Editing a minibinder against bile acid 7-alpha dehydratase

The target was bile acid 7-alpha dehydratase from Sphingomonadales.

Target sequence: MTISLEDLAARLTALEDKEAIRALKARYLRACDLKQVEDVRDCFATGKIRIAYENFPEFDDRDAFVAIYQQMACNGGVYDIHHATNWQIDLESGTRATGKWSLNFRTILTGPRQVVRLAVEYDDVYEKRDGRWWIVETVSRVTSMLTEQVGEDGSVTVIALAEPPAA

Starting binder sequence: GETEEEEEERRKLFRKQRKKMIKLVKKFIKVYRKKKKVGDGSDDAEDLKKEEAELLAAIRELIQEMKENNNLFGYIVLN

Backbone model:
Amino acid sequence: MTISLEDLAARLTALEDKEAIRALKARYLRACDLKQVEDVRDCFATGKIRIAYENFPEFDDRDAFVAIYQQMACNGGVYDIHHATNWQIDLESGTRATGKWSLNFRTILTGPRQVVRLAVEYDDVYEKRDGRWWIVETVSRVTSMLTEQVGEDGSVTVIALAEPPAA
Amino acid sequence: GETEEEEEERRKLFRKQRKKMIKLVKKFIKVYRKKKKVGDGSDDAEDLKKEEAELLAAIRELIQEMKENNNLFGYIVLN
């Protein structure tokens, strides 16, 4: 069986698009961990977007989101790691895709001496503009939480198990 | 460590601070959208820029208060 050069190029483009989208999500999460505010901004498209983190106001503009992110993330004593895995990327067209990700998130909060671990599911939408992929929608849902209190003597006590903070 | 009574008071404070944070962020978003709609260079835009800056300062102050009270609000936002 022989495939055409056009068919081969299309298959390669699809693989390159999926890899580019995977790299984009990884770049976003890494930028968040490293508090690289301009790199966070650069992952989102300009114009109307949707950022919907569970139990927080939605943003429809990347610059508004980044302004709040900078206030919350860039003030010391917060040490995050975002590890997203189990992704499923669906190319709906040459310029639009969706992604599903599972997140293993841990933060260390040195002020209160606490470690928080979240399990999160993302539903993302991506668009390709002028050869580059952008996040145009990201929706997160927290599926579980574990909080540990670290005593001054180094003891560790679980203070919340599978419960988010009370509403 | 904390007593049960102290923990309950801290949890009450956290819920109050979280509600205040959500309100401030919602107001910031509303002001930001309004500023973008009127466009740069107008007198209305300059008033909105001032209100925006005041809201960001209030958010910063609340974050500092939450950190001083050992409250966990920030981690929910940053994921």

Every structure and outcome here was predicted by computer, and none was measured in an experiment.

The first mutant, with binder edits I63→L and Y75→S, left computed binding about level, so the starting design remained the incumbent. In helix 2, leucine met target Q71 and M72 as isoleucine had. In helix 3, the small serine exchanged tyrosine's contacts with target L118 and M145 for T107, suggesting that the ring was dispensable.

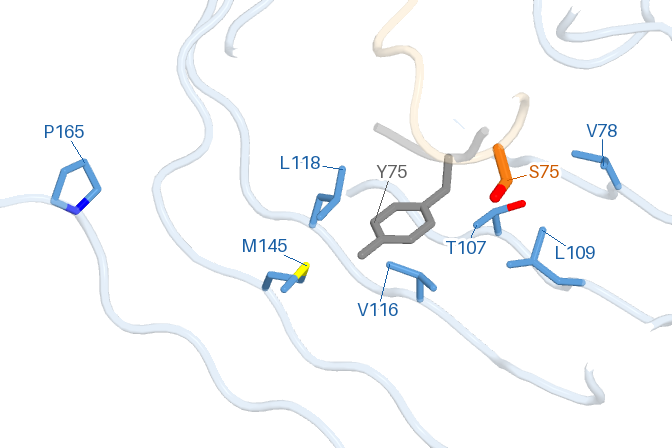
Binder Y75→S near target T107, L118 and M145, with the old side chain gray, the new one orange and target residues blue. The close-ups each come from a single predicted structure, whose polar contacts are dashed; only those that persist from model to model count as bonds in the text.

Y75→F with V77→L was predicted to be harmless but brought no gain, and was not kept. Phenylalanine lay against target F56 and M72 instead of L118 and M145. In the binder's tail, valine had rested on target M72, whereas leucine only grazed M72, F105 and T107.

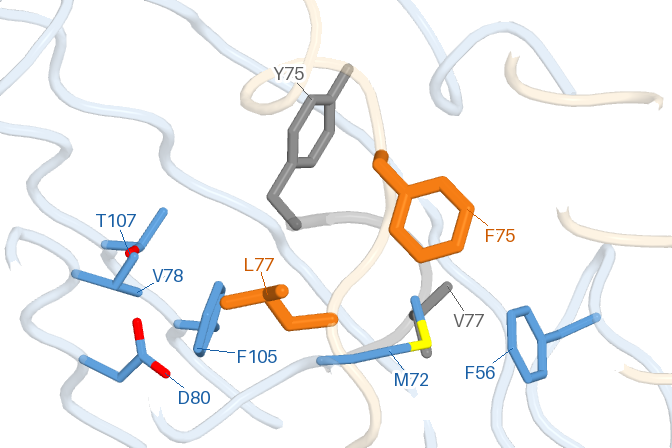
Y75→F and V77→L near target F56, M72 and F105, with the old binder laid onto the new pose.

R60→Q and N79→R made little difference to computed binding and were set aside. Position 60 in helix 2 lost its hydrogen bond to target Q71. The binder's terminal residue gave up a backbone hydrogen bond to target Y122 and leaned on M72, perhaps offsetting the losses.

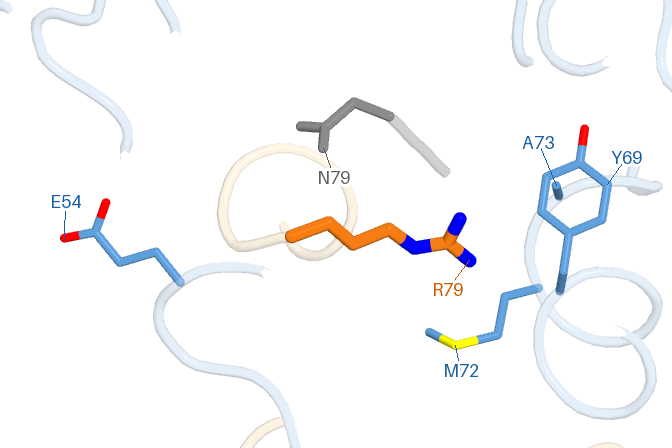
N79→R near target Y69 and M72, with the old binder laid onto the new pose.

I59→V, I63→T and N79→H were together predicted to stabilize the complex, and this mutant became the incumbent. In helix 2, valine touched target I68 and M72 as well as Q71, while threonine kept M72 but lost Q71. Histidine retained the backbone bond to target Y122, hydrogen-bonded to S140 and nestled among Y53, F105, L118 and V120. A ring may fill that largely hydrophobic pocket better than asparagine, though no single edit could be credited.

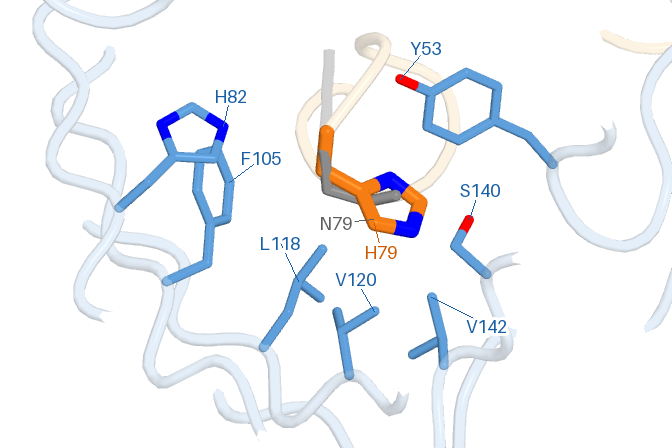
N79→H among target Y53, F105, L118, V120 and S140.

With R11→I, V25→S and V59→W, computed binding went down sharply. Position 11 had no lasting target contact either way. In helix 1, valine had covered target F56, P57, F59 and I68, but serine reached only P57. Tryptophan kept only target M72, and the binder shifted. Lost hydrophobic cover and added bulk may both have contributed.

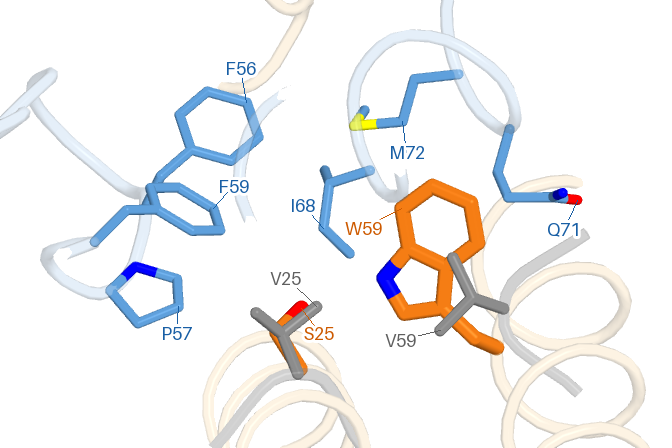
V25→S and V59→W beside target F56, P57, I68 and M72.

The mutant carrying F14→I, R33→E and V59→M was expected to be a weaker binder. In helix 1, position 14 lost touch with target P165, and glutamate replaced a salt bridge to target D60 with two neighboring negative charges. Methionine held target I68 but not Q71 or M72, suggesting a poorer fit than valine, although the costs could not be separated.

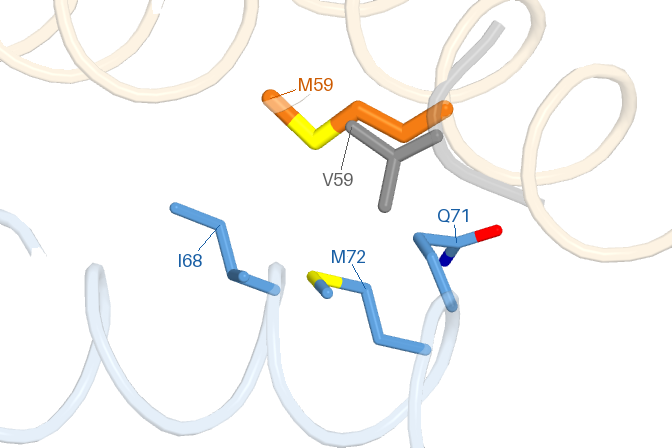
V59→M beside target I68, Q71 and M72.

R18→K plus L72→D was predicted to be harmless, and the incumbent stayed. Lysine in helix 1 lost arginine's hydrogen bond to the backbone of target N55. Aspartate in helix 3 gave up leucine's contacts with target M145 and P165. Neither set of contacts appeared essential.

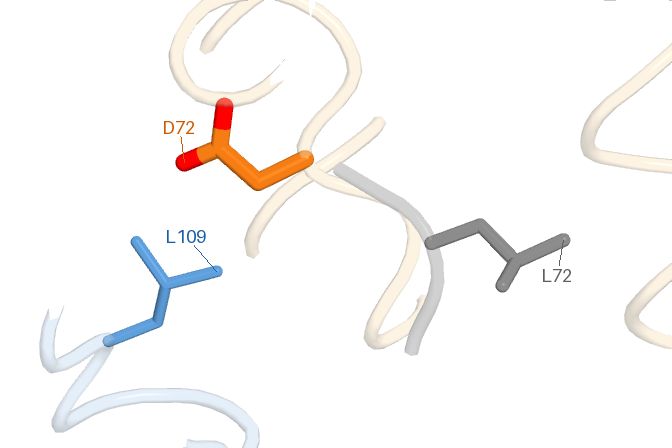
L72→D near target L109, with the old binder laid onto the new pose.

F28→P, Y32→F and L78→I were predicted to be very harmful, and the binder could not be placed reliably. Binder F28 had covered target A64, A67 and I68, binder Y32 had hydrogen-bonded to target D61, and the tail leucine had sat among target Y53, F56, F65 and Y69. Proline may have disrupted helix 1, while phenylalanine lacks tyrosine's hydrogen-bonding hydroxyl.

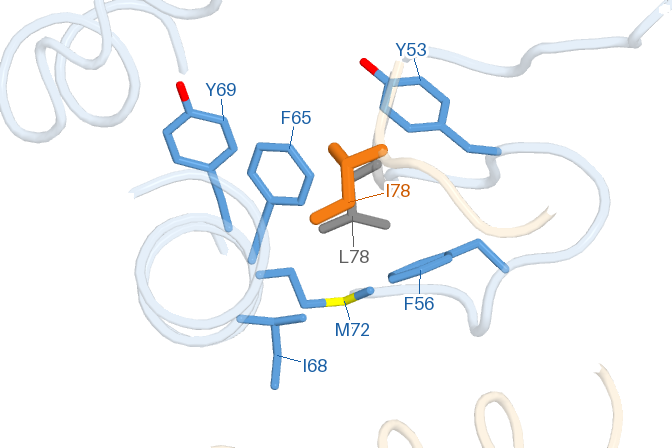
L78→I with target Y53, F56, F65 and Y69.

V59→E and E68→V were predicted to destabilize the complex greatly, leaving no trustworthy arrangement of the two chains. Binder position 68, in helix 2, had made no steady contact. Position 59 had faced target I68, Q71 and M72, a largely nonpolar patch where burying a charge would probably be costly.

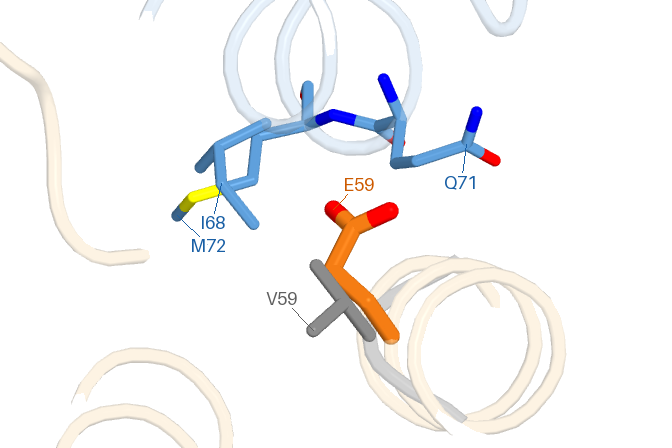
V59→E near target I68, Q71 and M72, with the mutant laid onto the earlier pose.

After R33→T and H79→F, computed binding hardly moved, and neither edit was adopted. Threonine dropped the salt bridge to target D60. Phenylalanine abandoned histidine's pocket and hydrogen bonds for target F65, Y69 and M72, where hydrophobic contact may have compensated.

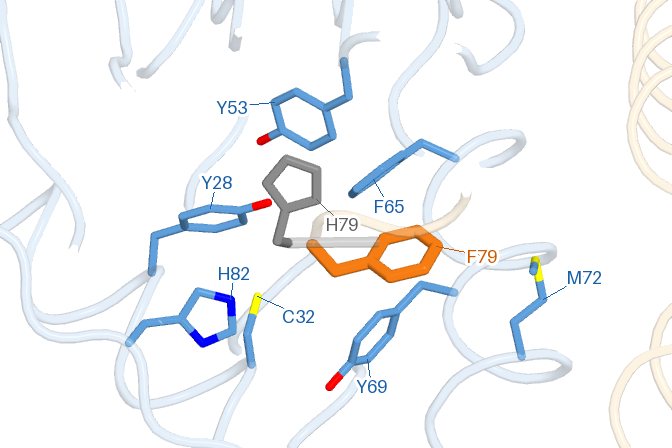
H79→F among target Y53, F65, Y69 and M72.

L56→Y with L78→I was predicted to be harmful. Tyrosine in helix 2 kept leucine's partners, target A67 and Q71. Isoleucine, however, left the target's aromatic cluster of Y53, F56, F65 and Y69 and merely brushed H82 and F105. Branching nearer the backbone may suit that cluster poorly, though the larger tyrosine could also have mattered.

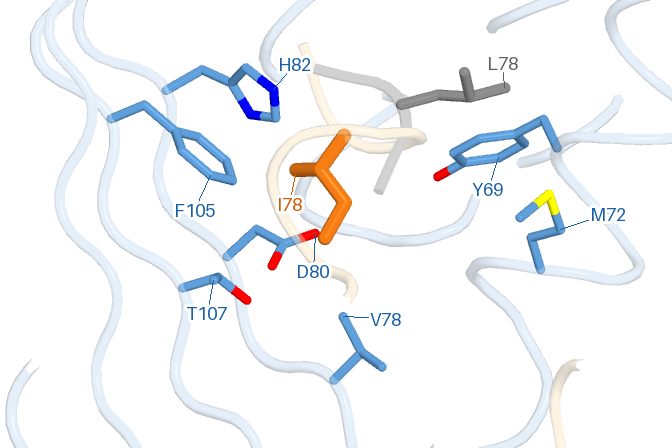
L78→I near target Y69, H82 and F105.

With L72→P and Y75→A, computed binding went up, and both edits joined the incumbent. These helix 3 positions had touched target M145, P164 and P165; now proline met target V116 and alanine met V78 and L109. Binder M21 and F73 also gained contact with target F56. Compact side chains may have let the helix settle against this hydrophobic surface, but neither edit was tested alone.

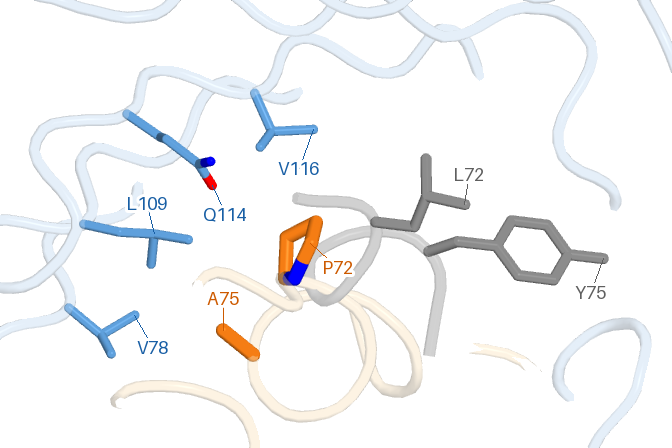
L72→P and Y75→A near target V78, L109 and V116, with the old binder laid onto the new pose.

T63→V and H79→Q were expected to make neither a stronger nor a weaker binder, and were not retained. Valine, shaped much like threonine, stayed on target M72. Glutamine touched less of the pocket but kept target F105 and the backbone bond to Y122, and added a hydrogen bond to H82. A ring apparently was not required.

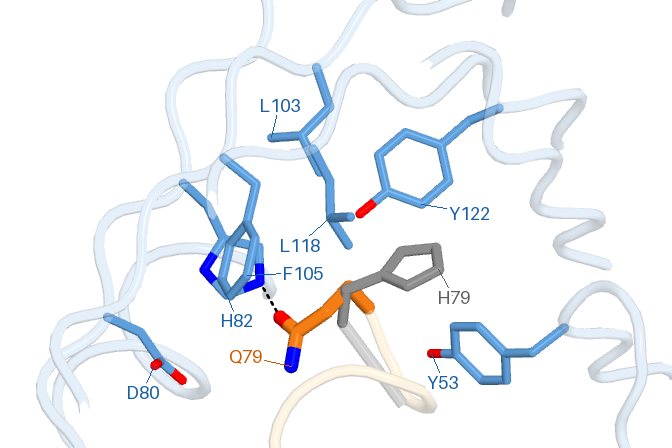
H79→Q among target H82, F105 and Y122.

I22→M, Y32→K and N70→V gave what was expected to be a much weaker binder. In helix 1, methionine added target F56 to its P57 contact, while lysine lost tyrosine's hydrogen bond to target D61 and lay against D63 and A64. Loop position 70 left target P112. These losses may have mattered, as may the separation of binder M21 and F73 from target F56.

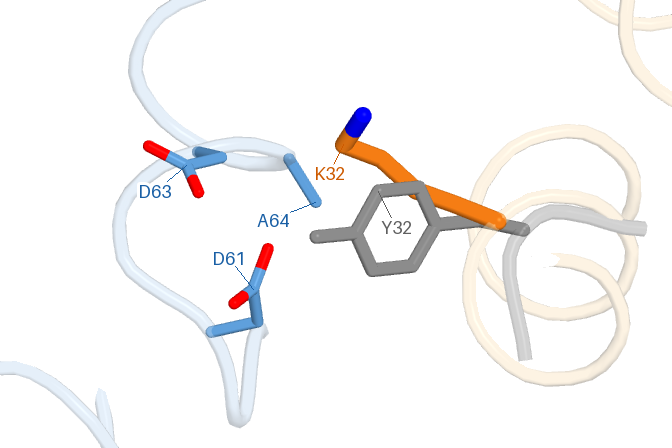
Y32→K beside target D61, D63 and A64.

R18→K, F28→P and L78→P were predicted to destabilize the complex severely, and no dependable pose emerged. Arginine had only skimmed target N55, and lysine had been tolerated there earlier, making the prolines likelier causes. One removed the helix 1 ring covering target A64, A67 and I68; the other removed the leucine from the target's aromatic cluster.

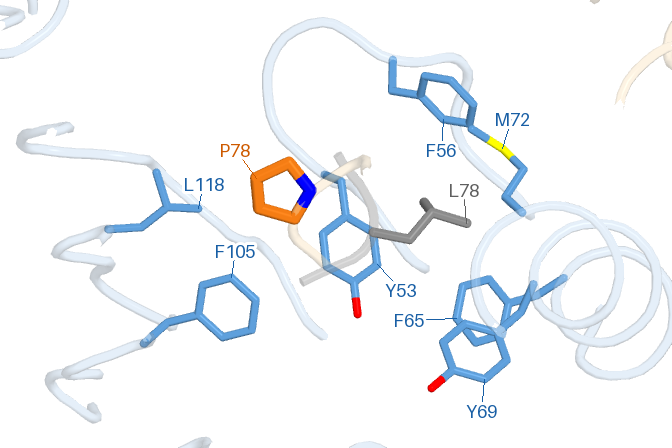
L78→P near target Y53, F56, F65 and Y69, with the mutant laid onto the earlier pose.

For V59→W with R60→T, computed binding went far down. Tryptophan still touched target Q71 and M72, while threonine lost arginine's contact with Q71. Binder M21, V25 and F28 each lost a partner too, suggesting that bulk on helix 2 disturbed the seating of helix 1.

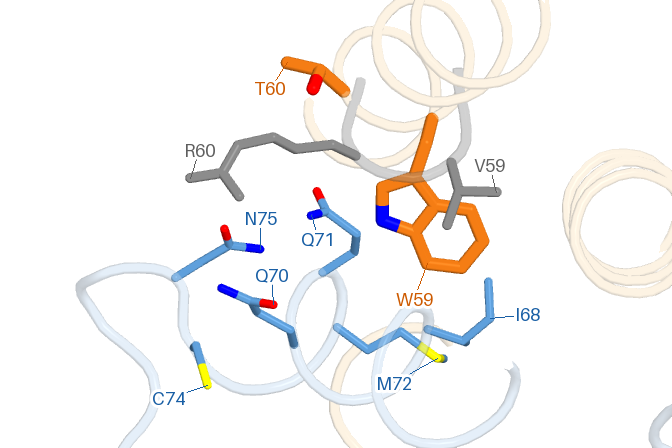
V59→W and R60→T beside target I68, Q71 and M72.

R33→E and I76→V were predicted to be harmless, without displacing the incumbent. In helix 3, valine kept target V116 and exchanged L118 for F105. Glutamate again sat near the like charge of target D60, which suggested that the earlier decline involving R33→E owed more to its companion edits.

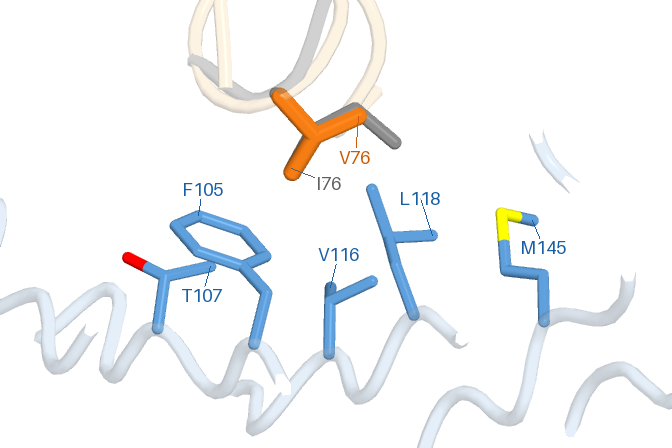
I76→V near target F105, V116 and L118.

The best design overall carried I59→V, I63→T, L72→P, Y75→A and N79→H. It was expected to be a stronger binder than the start, and its interface was modelled with confidence.

Final binder sequence: GETEEEEEERRKLFRKQRKKMIKLVKKFIKVYRKKKKVGDGSDDAEDLKKEEAELLAAVRELTQEMKENNNPFGAIVLH

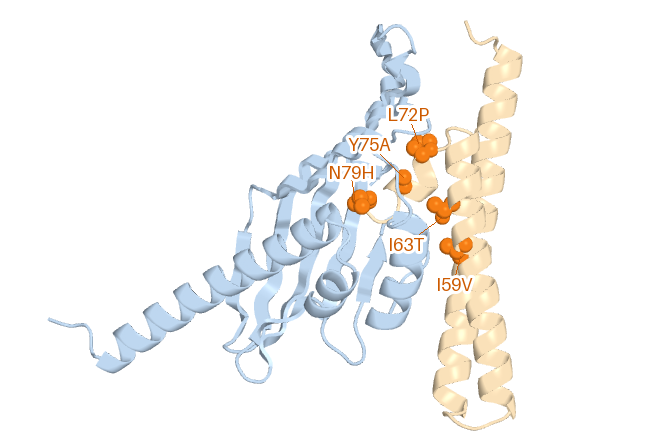
The whole final complex, with the target pale blue, the binder pale orange and side chains that differ from the start as orange spheres.

Against this target, the predictions favored close hydrophobic contact from side chains of the appropriate size. On binder helix 1, that meant V25 over target F56, P57, F59 and I68, aromatic F28 over target A64, A67 and I68, and Y32 hydrogen-bonding to target D61. On helix 2, they favored small, nonpolar V59 beside target Q71 and M72. On helix 3, the compact pair P72 and A75 suited target V116, V78 and L109. In the tail, they favored L78 in the target's aromatic cluster, followed by histidine, although phenylalanine or glutamine served about as well.

The binder's salt bridge from position 33 and hydrogen bond from position 18 appeared optional. The predictions argued against long, bulky or charged residues at binder position 59, serine at 25, proline at 28, and replacing Y32 or L78. Each of these preferences was inferred from edits made in combination.